# Redesigning a nanobody against a Gordonia cupin

The surface this nanobody covers mixes two kinds of chemistry. Strands offer valine, leucine and methionine side chains, which suit nonpolar partners, while arginines in the strands and loops offer positive charge. It belongs to a Cupin 2 conserved barrel domain-containing protein from Gordonia, and the sequence may be just one domain of that protein.

Target sequence: MTARASNVAEWTEVGGLDAIEDGPRADRPLVKVEAREDGVTVVRIAFTGGQRMPDHQAAQPILIMGQHGRVEVNIAGTAVAVTPGRAVHIAANVRHELSAQDAASVTLLVLNSAEA

Starting nanobody: QVQLQESGGGLVQAGGSLRLSCAASGGTFEDYSMGWFRQAPGKEREFVAASIYPINLEYYADSVRGRFTISRDNAKNTVYLEMNSLKPEDTAVYYCAATKTDDWFPLRADEYAFWGQGTQVTVSS

This is the structural model for those sequences.
């Protein structure tokens, strides 16, 4: 398959997704957009021990993939451990929260789905 | 620095709907976390909803969840608050606020650096 006629890049490398950082705010994880591509935004979320992302929702479906350590994702009262090699898909507008007891990182993919 | 202007307030009967708008100027709008707060007479300003940078995660106060929806239009540098199933207790001045922070949940008013002048929402029985 050749590139599109508009010179749109056919591929992009995204690195550093497993990075762990001590942020300037010790009680908040680092959230960094690593790439914004057609169909997906790639986000690195890096926790130090004891950090949380309290209950929230996204307007698009998301996929949370483990990169380093262990992140607990609580979805509608069900806790899912996200570690390297595991992921959880969360539909648009479904409430969830994340927490980590120790240093950890996940990749969050924000998926551009068709509008409802 | 960013400047904020709310609009869309007014008088509405209970059960009705309103859409508030907050136009931003003087900054890179999409780099800000945006929030809506409200203040009823004699009460402290309280959190309503927020759209949090960098991926616009949505947070809602329990009292409005399921009835209010925050959204953004980056092309228009505007944040909206769609308010449905309005109740008399929703009567308040509604304020738009913005902050440039990497804080994931700026849900308190003292975490916001920039504020609009407010728009009155009155819900009659």

Every structure and every effect on binding here comes from computer prediction, with nothing measured at the bench. Numbering is sequential along each chain rather than by an antibody scheme.

The binder starts out touching the target mainly through two loops, CDR2 (here positions 53 to 59) and CDR3 (here 102 to 111). Each mutant is built on and compared with the current lead, the best design so far. Replacements always refer to the binder.

1. Do I55L and D102Y make the association less stable? Result: Yes, it is predicted to become less stable. In CDR2, Ile55 rests against target Val43 and Val110, whereas leucine reaches only Val43. In CDR3, tyrosine gives up Asp102's salt bridge to target Arg25 and finds no steady partner. Either loss could matter, and the starting design remains the current lead.

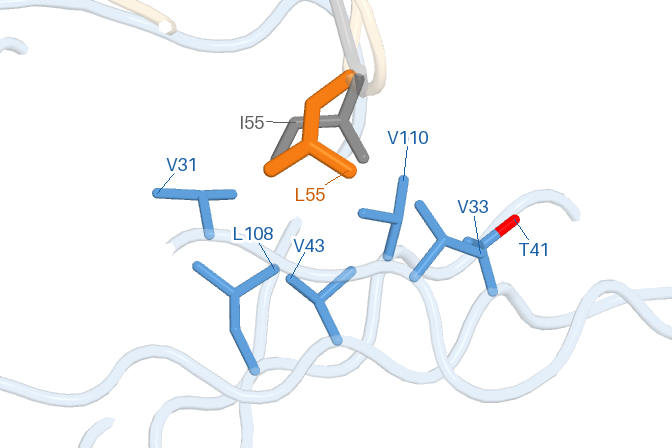
I55L among target Val31, Val33, Val43 and Val110, with the old side chain gray, the new one orange and target residues blue. Each close-up shows one of several predicted models, with close polar atoms joined by dashes; the description keeps to bonds found in a majority of the models.

2. How does predicted affinity change with P54R and W104P? Result: It falls. The binder's Pro54 sits against target Val31 and Val33, with a backbone hydrogen bond to Arg36, and its Trp104 also covers Val31. The mutant cannot be placed reliably, so its contacts are unknown. Putting positive charge near target Arg36 and stripping out a large ring are both plausible costs.

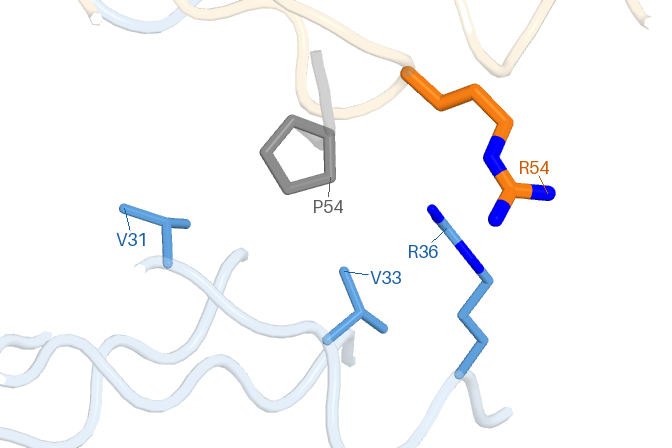
P54R laid onto the current lead's pose, beside target Val31, Val33 and Arg36.

3. Does the L57F, Y59W mutant hold the target more tightly? Result: Seemingly not; its predicted grip stays similar. Both new CDR2 rings reach target Met53, and Phe57 adds Leu108, but they let go of target Ala58 and Asp55. A hydrogen bond to target Arg36 and a salt bridge to Arg28 also disappear elsewhere. Gains and losses may cancel, and neither replacement is kept.

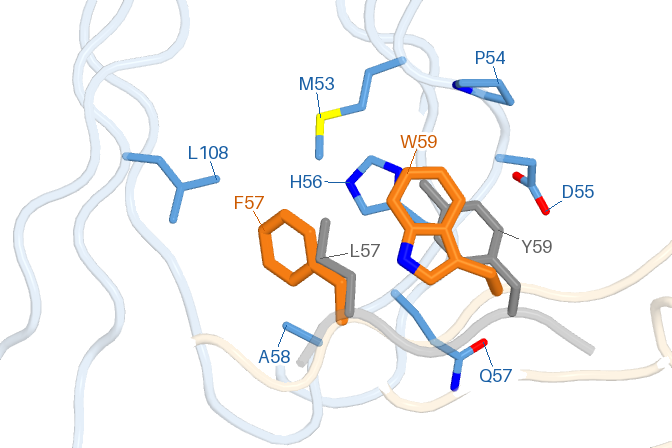
L57F and Y59W beside target Met53, Pro54, His56 and Leu108.

4. Are L57T and D103E together beneficial, detrimental or neutral? Result: Detrimental to predicted binding. The binder's Leu57 lies against target His56 and Ala58, and its Asp103 pairs with target Arg28. Threonine offers less nonpolar surface, while glutamate keeps the charge on a longer arm. No dependable pose emerges, so contacts cannot say which matters.

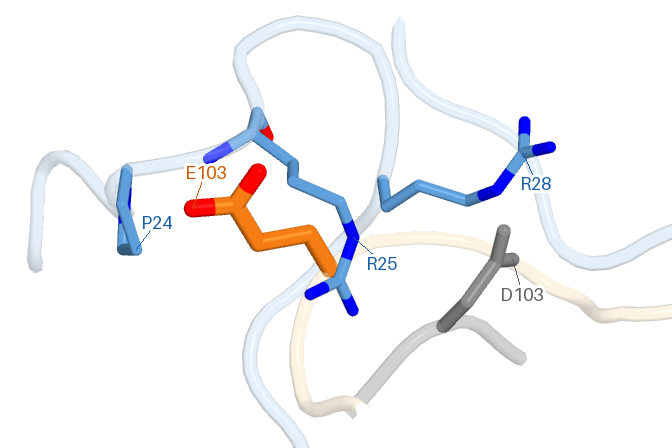
D103E laid onto the current lead's pose, near target Pro24, Arg25 and Arg28.

5. Do L57I, E58D, Y59H and D102E make a better binder? Result: No, a worse one, by prediction. The replacements look mild, but three alter consecutive CDR2 residues lying along target Pro54 to Ala58, and the fourth lengthens the partner of target Arg25. Small shape changes may add up, though the mutant's placement is too uncertain to tell.

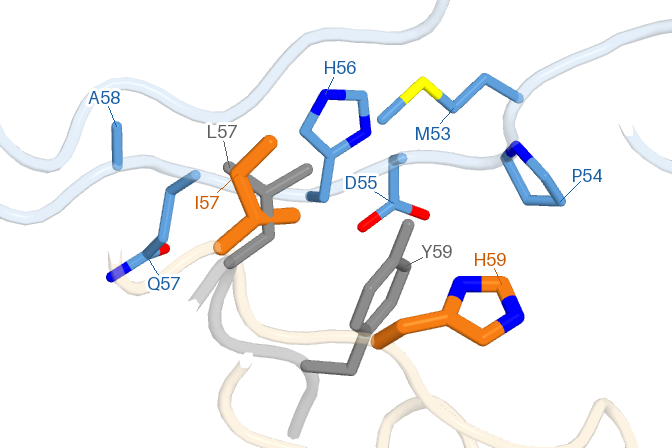
L57I and Y59H beside target Pro54, Asp55, His56 and Ala58.

6. Do Y59F, D102Y, F105T and R108E make the association less stable? Result: No, it is predicted to become more stable. The pose shifts. Phe59, lacking tyrosine's hydroxyl, trades target Asp55 for the nonpolar Met53. Thr105 meets target Val31 and makes a backbone hydrogen bond to Arg28, while Tyr102 loses its salt bridge and only grazes target Val33. R108E removes a positive charge near target Arg28, plausibly easing repulsion, although the glutamate lands near target Asp27. Credit cannot be divided, and all four enter the current lead.

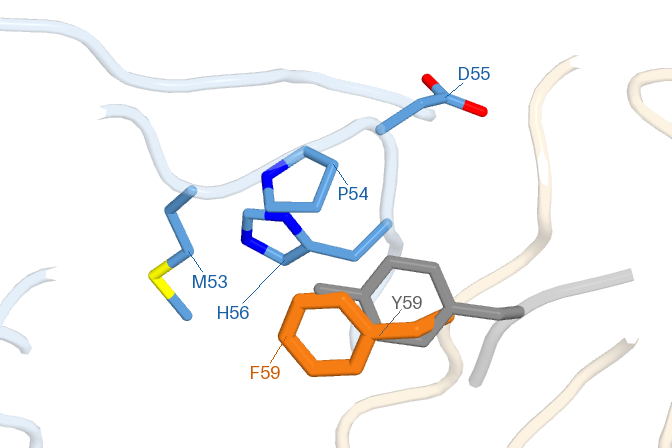
Y59F beside target Met53, Pro54, Asp55 and His56.

7. What happens to predicted affinity with E58M and T105I? Result: It rises. Met58 gives up one hydrogen bond to target Gln57 but preserves the backbone pairing with it, and also lies against Ala59. Ile105 keeps threonine's contacts and adds target Met53. Extra nonpolar contact on intact backbone bonds probably explains the gain, and both replacements carry forward.

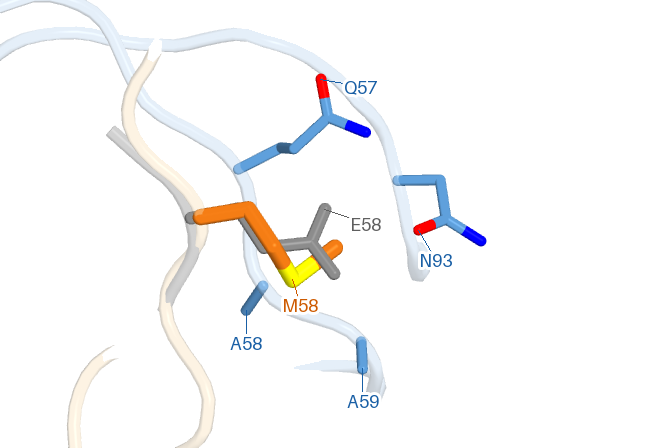
E58M near target Gln57, Ala58, Ala59 and Asn93.

8. Does the F59L, Y102H, E111N mutant hold on more tightly? Result: Seemingly not; its predicted grip loosens greatly. Leucine replaces the ring covering target Met53, Pro54 and His56, and asparagine cannot reproduce Glu111's salt bridges to target Arg25 and Arg28. Tyr102 has little contact to lose, making the other two replacements likelier causes, but there is no trustworthy pose to confirm this.

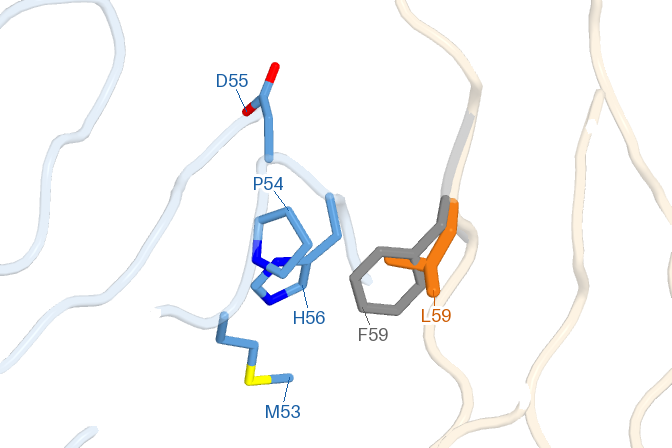
F59L laid onto the current lead's pose, beside target Met53, Pro54 and His56.

9. Which label fits M58N, Y102V, I105T and D110Q: beneficial, detrimental or neutral? Result: Strongly detrimental, as predicted. Asn58 and Thr105 retain their backbone hydrogen bonds but lose the packing against target Gln57 and Ala59, and against Val31 and Met53, respectively. Binder positions 102 and 110 make little contact before or after. This suggests that the side chains at 58 and 105 contribute something backbone bonds alone cannot.

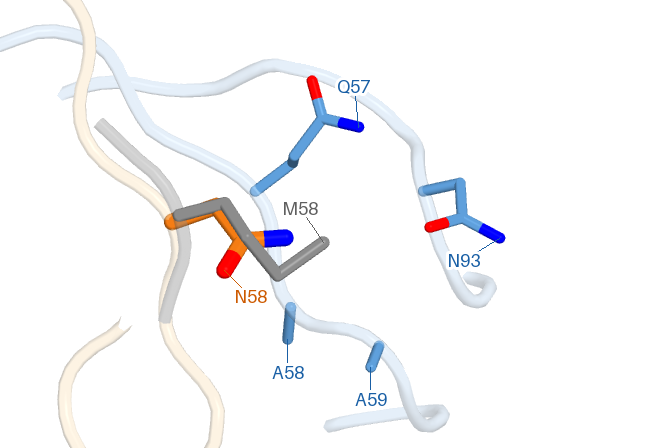
M58N near target Gln57, Ala58, Ala59 and Asn93.

10. Do Y53W, I55W, M58H and Y102K make a better binder? Result: No, the prediction is for a far worse one. Trp53 loses tyrosine's hydrogen bond to target Arg36, His58 keeps only the backbone pairing with target Gln57, and Lys102 merely brushes target Val31. Trp55 adds target Val31 and Val33 to its contact with Val43, so touching more residues is no guarantee of improvement.

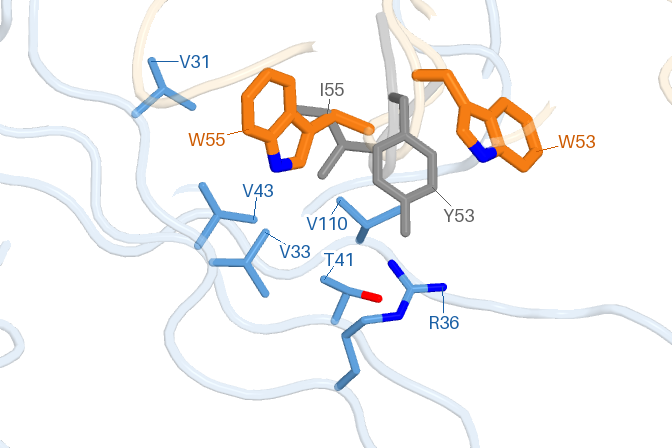
I55W and Y53W near target Val31, Val33, Arg36 and Val43.

11. Do W104Y and E111D make the association less stable? Result: No, predicted stability increases. Tyr104 keeps tryptophan's contacts with target Pro24 and Arg25 and adds Arg28; aromatic rings often lie well against arginine. The shorter Asp111 still bridges both target arginines, and the binder's Glu108 gains a salt bridge to Arg28. CDR3 seems to fit this charged loop better, and both replacements join the current lead.

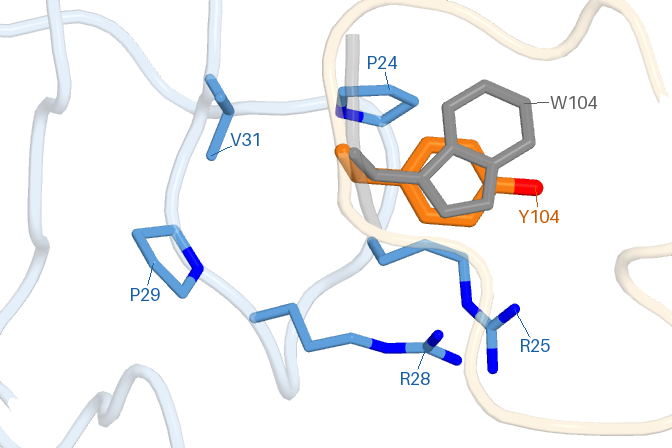
W104Y beside target Pro24, Arg25 and Arg28.

12. How does predicted affinity respond to Y53G, L57F and Y102K? Result: It rises. Phe57 keeps target His56 and Ala58 while adding Met53 and Leu108. Gly53 abandons target Arg36, but Asp31 in the binder's CDR1 gains a salt bridge to it, perhaps because the tyrosine is out of the way. Lys102 only skims target Val31. All three are kept, although none is tested alone.

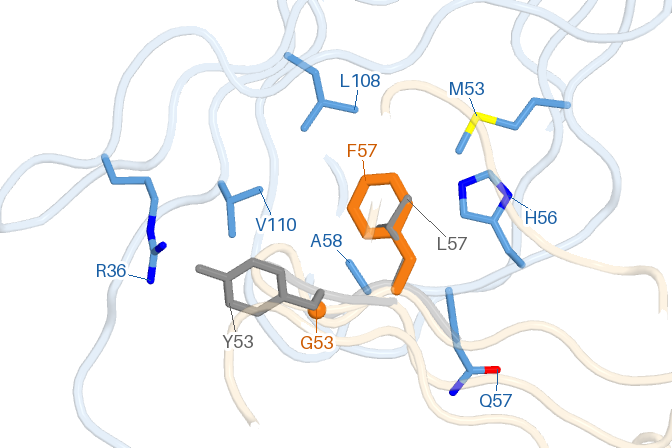
L57F and Y53G with target Arg36, Met53, His56, Ala58 and Leu108.

13. Does the I55F, N56S, F57L, Y104T mutant hold on more tightly? Result: Seemingly not; its predicted grip is much looser. Phe55 leaves target Val110 for Val31, Val33 and Val43. Ser56 keeps a backbone bond to target Ala59 but stops packing against it, and Leu57 loses target Met53. Thr104 only grazes the target arginines that tyrosine covers, Arg25 and Arg28. Several losses probably combine.

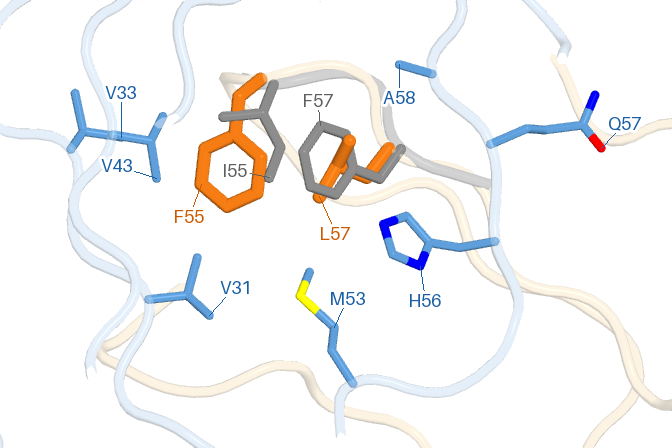
F57L and I55F near target Val31, Val33, Val43, Met53 and His56.

14. Are I55Q, F57W, M58H and I105V beneficial, detrimental or neutral? Result: Detrimental, according to the prediction. Trp57 extends its reach to target Val31 and Val43, but polar Gln55 trades target Val110 for Val33. His58 and Val105 keep only their backbone bonds. Valine is just one carbon smaller than isoleucine, yet here it no longer packs against target Val31 or Met53. These losses may outweigh whatever the larger ring offers.

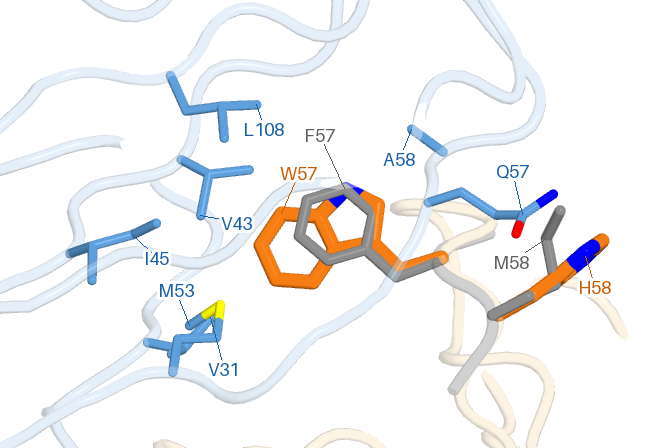
F57W and M58H near target Val31, Val43, Met53, Gln57 and Leu108.

15. Do E30D, F57G and K102P make a better binder? Result: No, it is predicted to be about the same. Asp30 loses glutamate's salt bridge to target Arg36, Gly57 surrenders nearly all of the ring's contacts, and Pro102 stays peripheral. The binder's Ile55 now reaches target Val43 and Leu108, which may compensate, but the contacts do not fully explain this tolerance. The current lead stays.

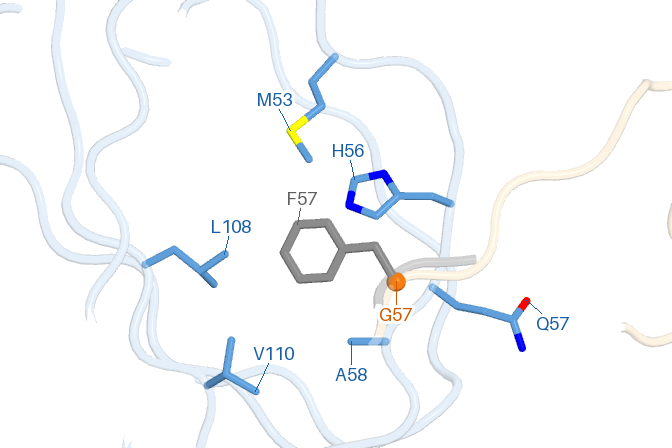
F57G beside target Met53, His56, Ala58 and Leu108.

16. Do D31S and Y104L make the association less stable? Result: Yes, predicted stability drops. Ser31 cannot form aspartate's salt bridge to target Arg36, and Leu104 only brushes target Arg25 and Arg28. The binder's Phe57 and Ile105 also lose target Met53. Weakened contact with the arginines is a likely cause, though the two replacements cannot be separated.

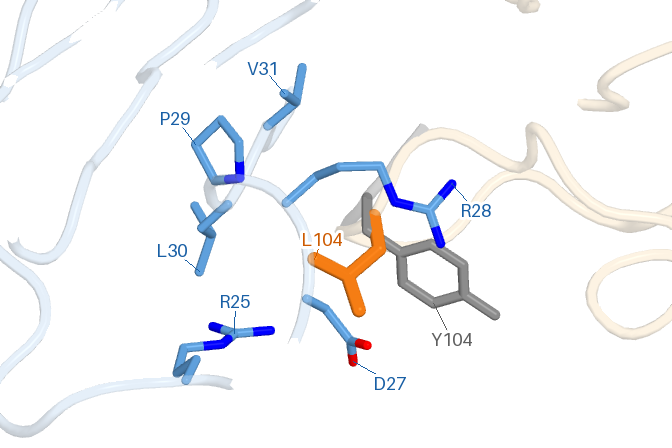
Y104L near target Arg25, Arg28, Pro29 and Leu30.

The best design overall is mutant 12, which has a confidently modelled interface and is predicted to bind far better than the start. It carries Y53G, L57F, E58M, Y59F, D102K, W104Y, F105I, R108E and E111D.

Final nanobody: QVQLQESGGGLVQAGGSLRLSCAASGGTFEDYSMGWFRQAPGKEREFVAASIGPINFMFYADSVRGRFTISRDNAKNTVYLEMNSLKPEDTAVYYCAATKTKDYIPLEADDYAFWGQGTQVTVSS

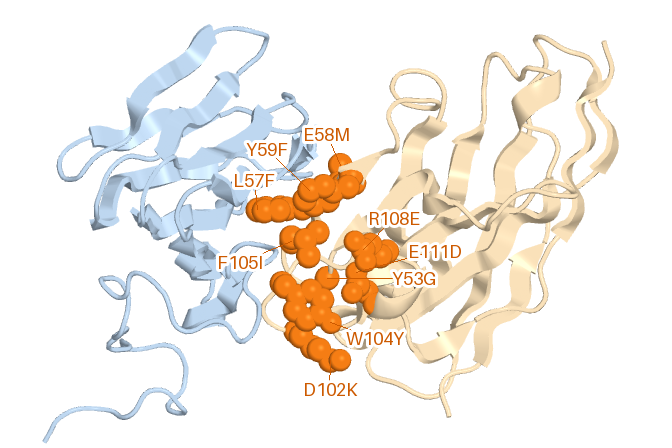
The whole final complex, with the target pale blue, the binder pale orange and side chains that differ from the start as orange spheres.

So what does this target want? Every mutant combines replacements, so the lessons are inferences. The predictions favor nonpolar side chains on a framework of backbone hydrogen bonds: binder Met58 along target Gln57 and Ala59, Phe59 over target Met53, Pro54 and His56, and Ile105 against target Val31 and Met53. They also favor retaining binder Pro54 and Ile55 by the target's valines, with Asn56 and Asp103 pairing backbone to backbone with target Ala59 and Val31.

Around the target's arginines, they favor acids and an aromatic ring: binder Asp31 for Arg36, Asp111 and Tyr104 for Arg25 and Arg28, and glutamate rather than arginine at binder position 108. Binder position 102 appears permissive, and Phe57 packs widely but seems dispensable in at least one combination.

The changes to avoid are those seen only in mutants with weaker predicted binding: replacing the binder's Ile55, exchanging Met58 for asparagine or histidine, shrinking Ile105, putting histidine or leucine at 59, and removing the aromatic ring at 104 or the negative charge at 31 or 111.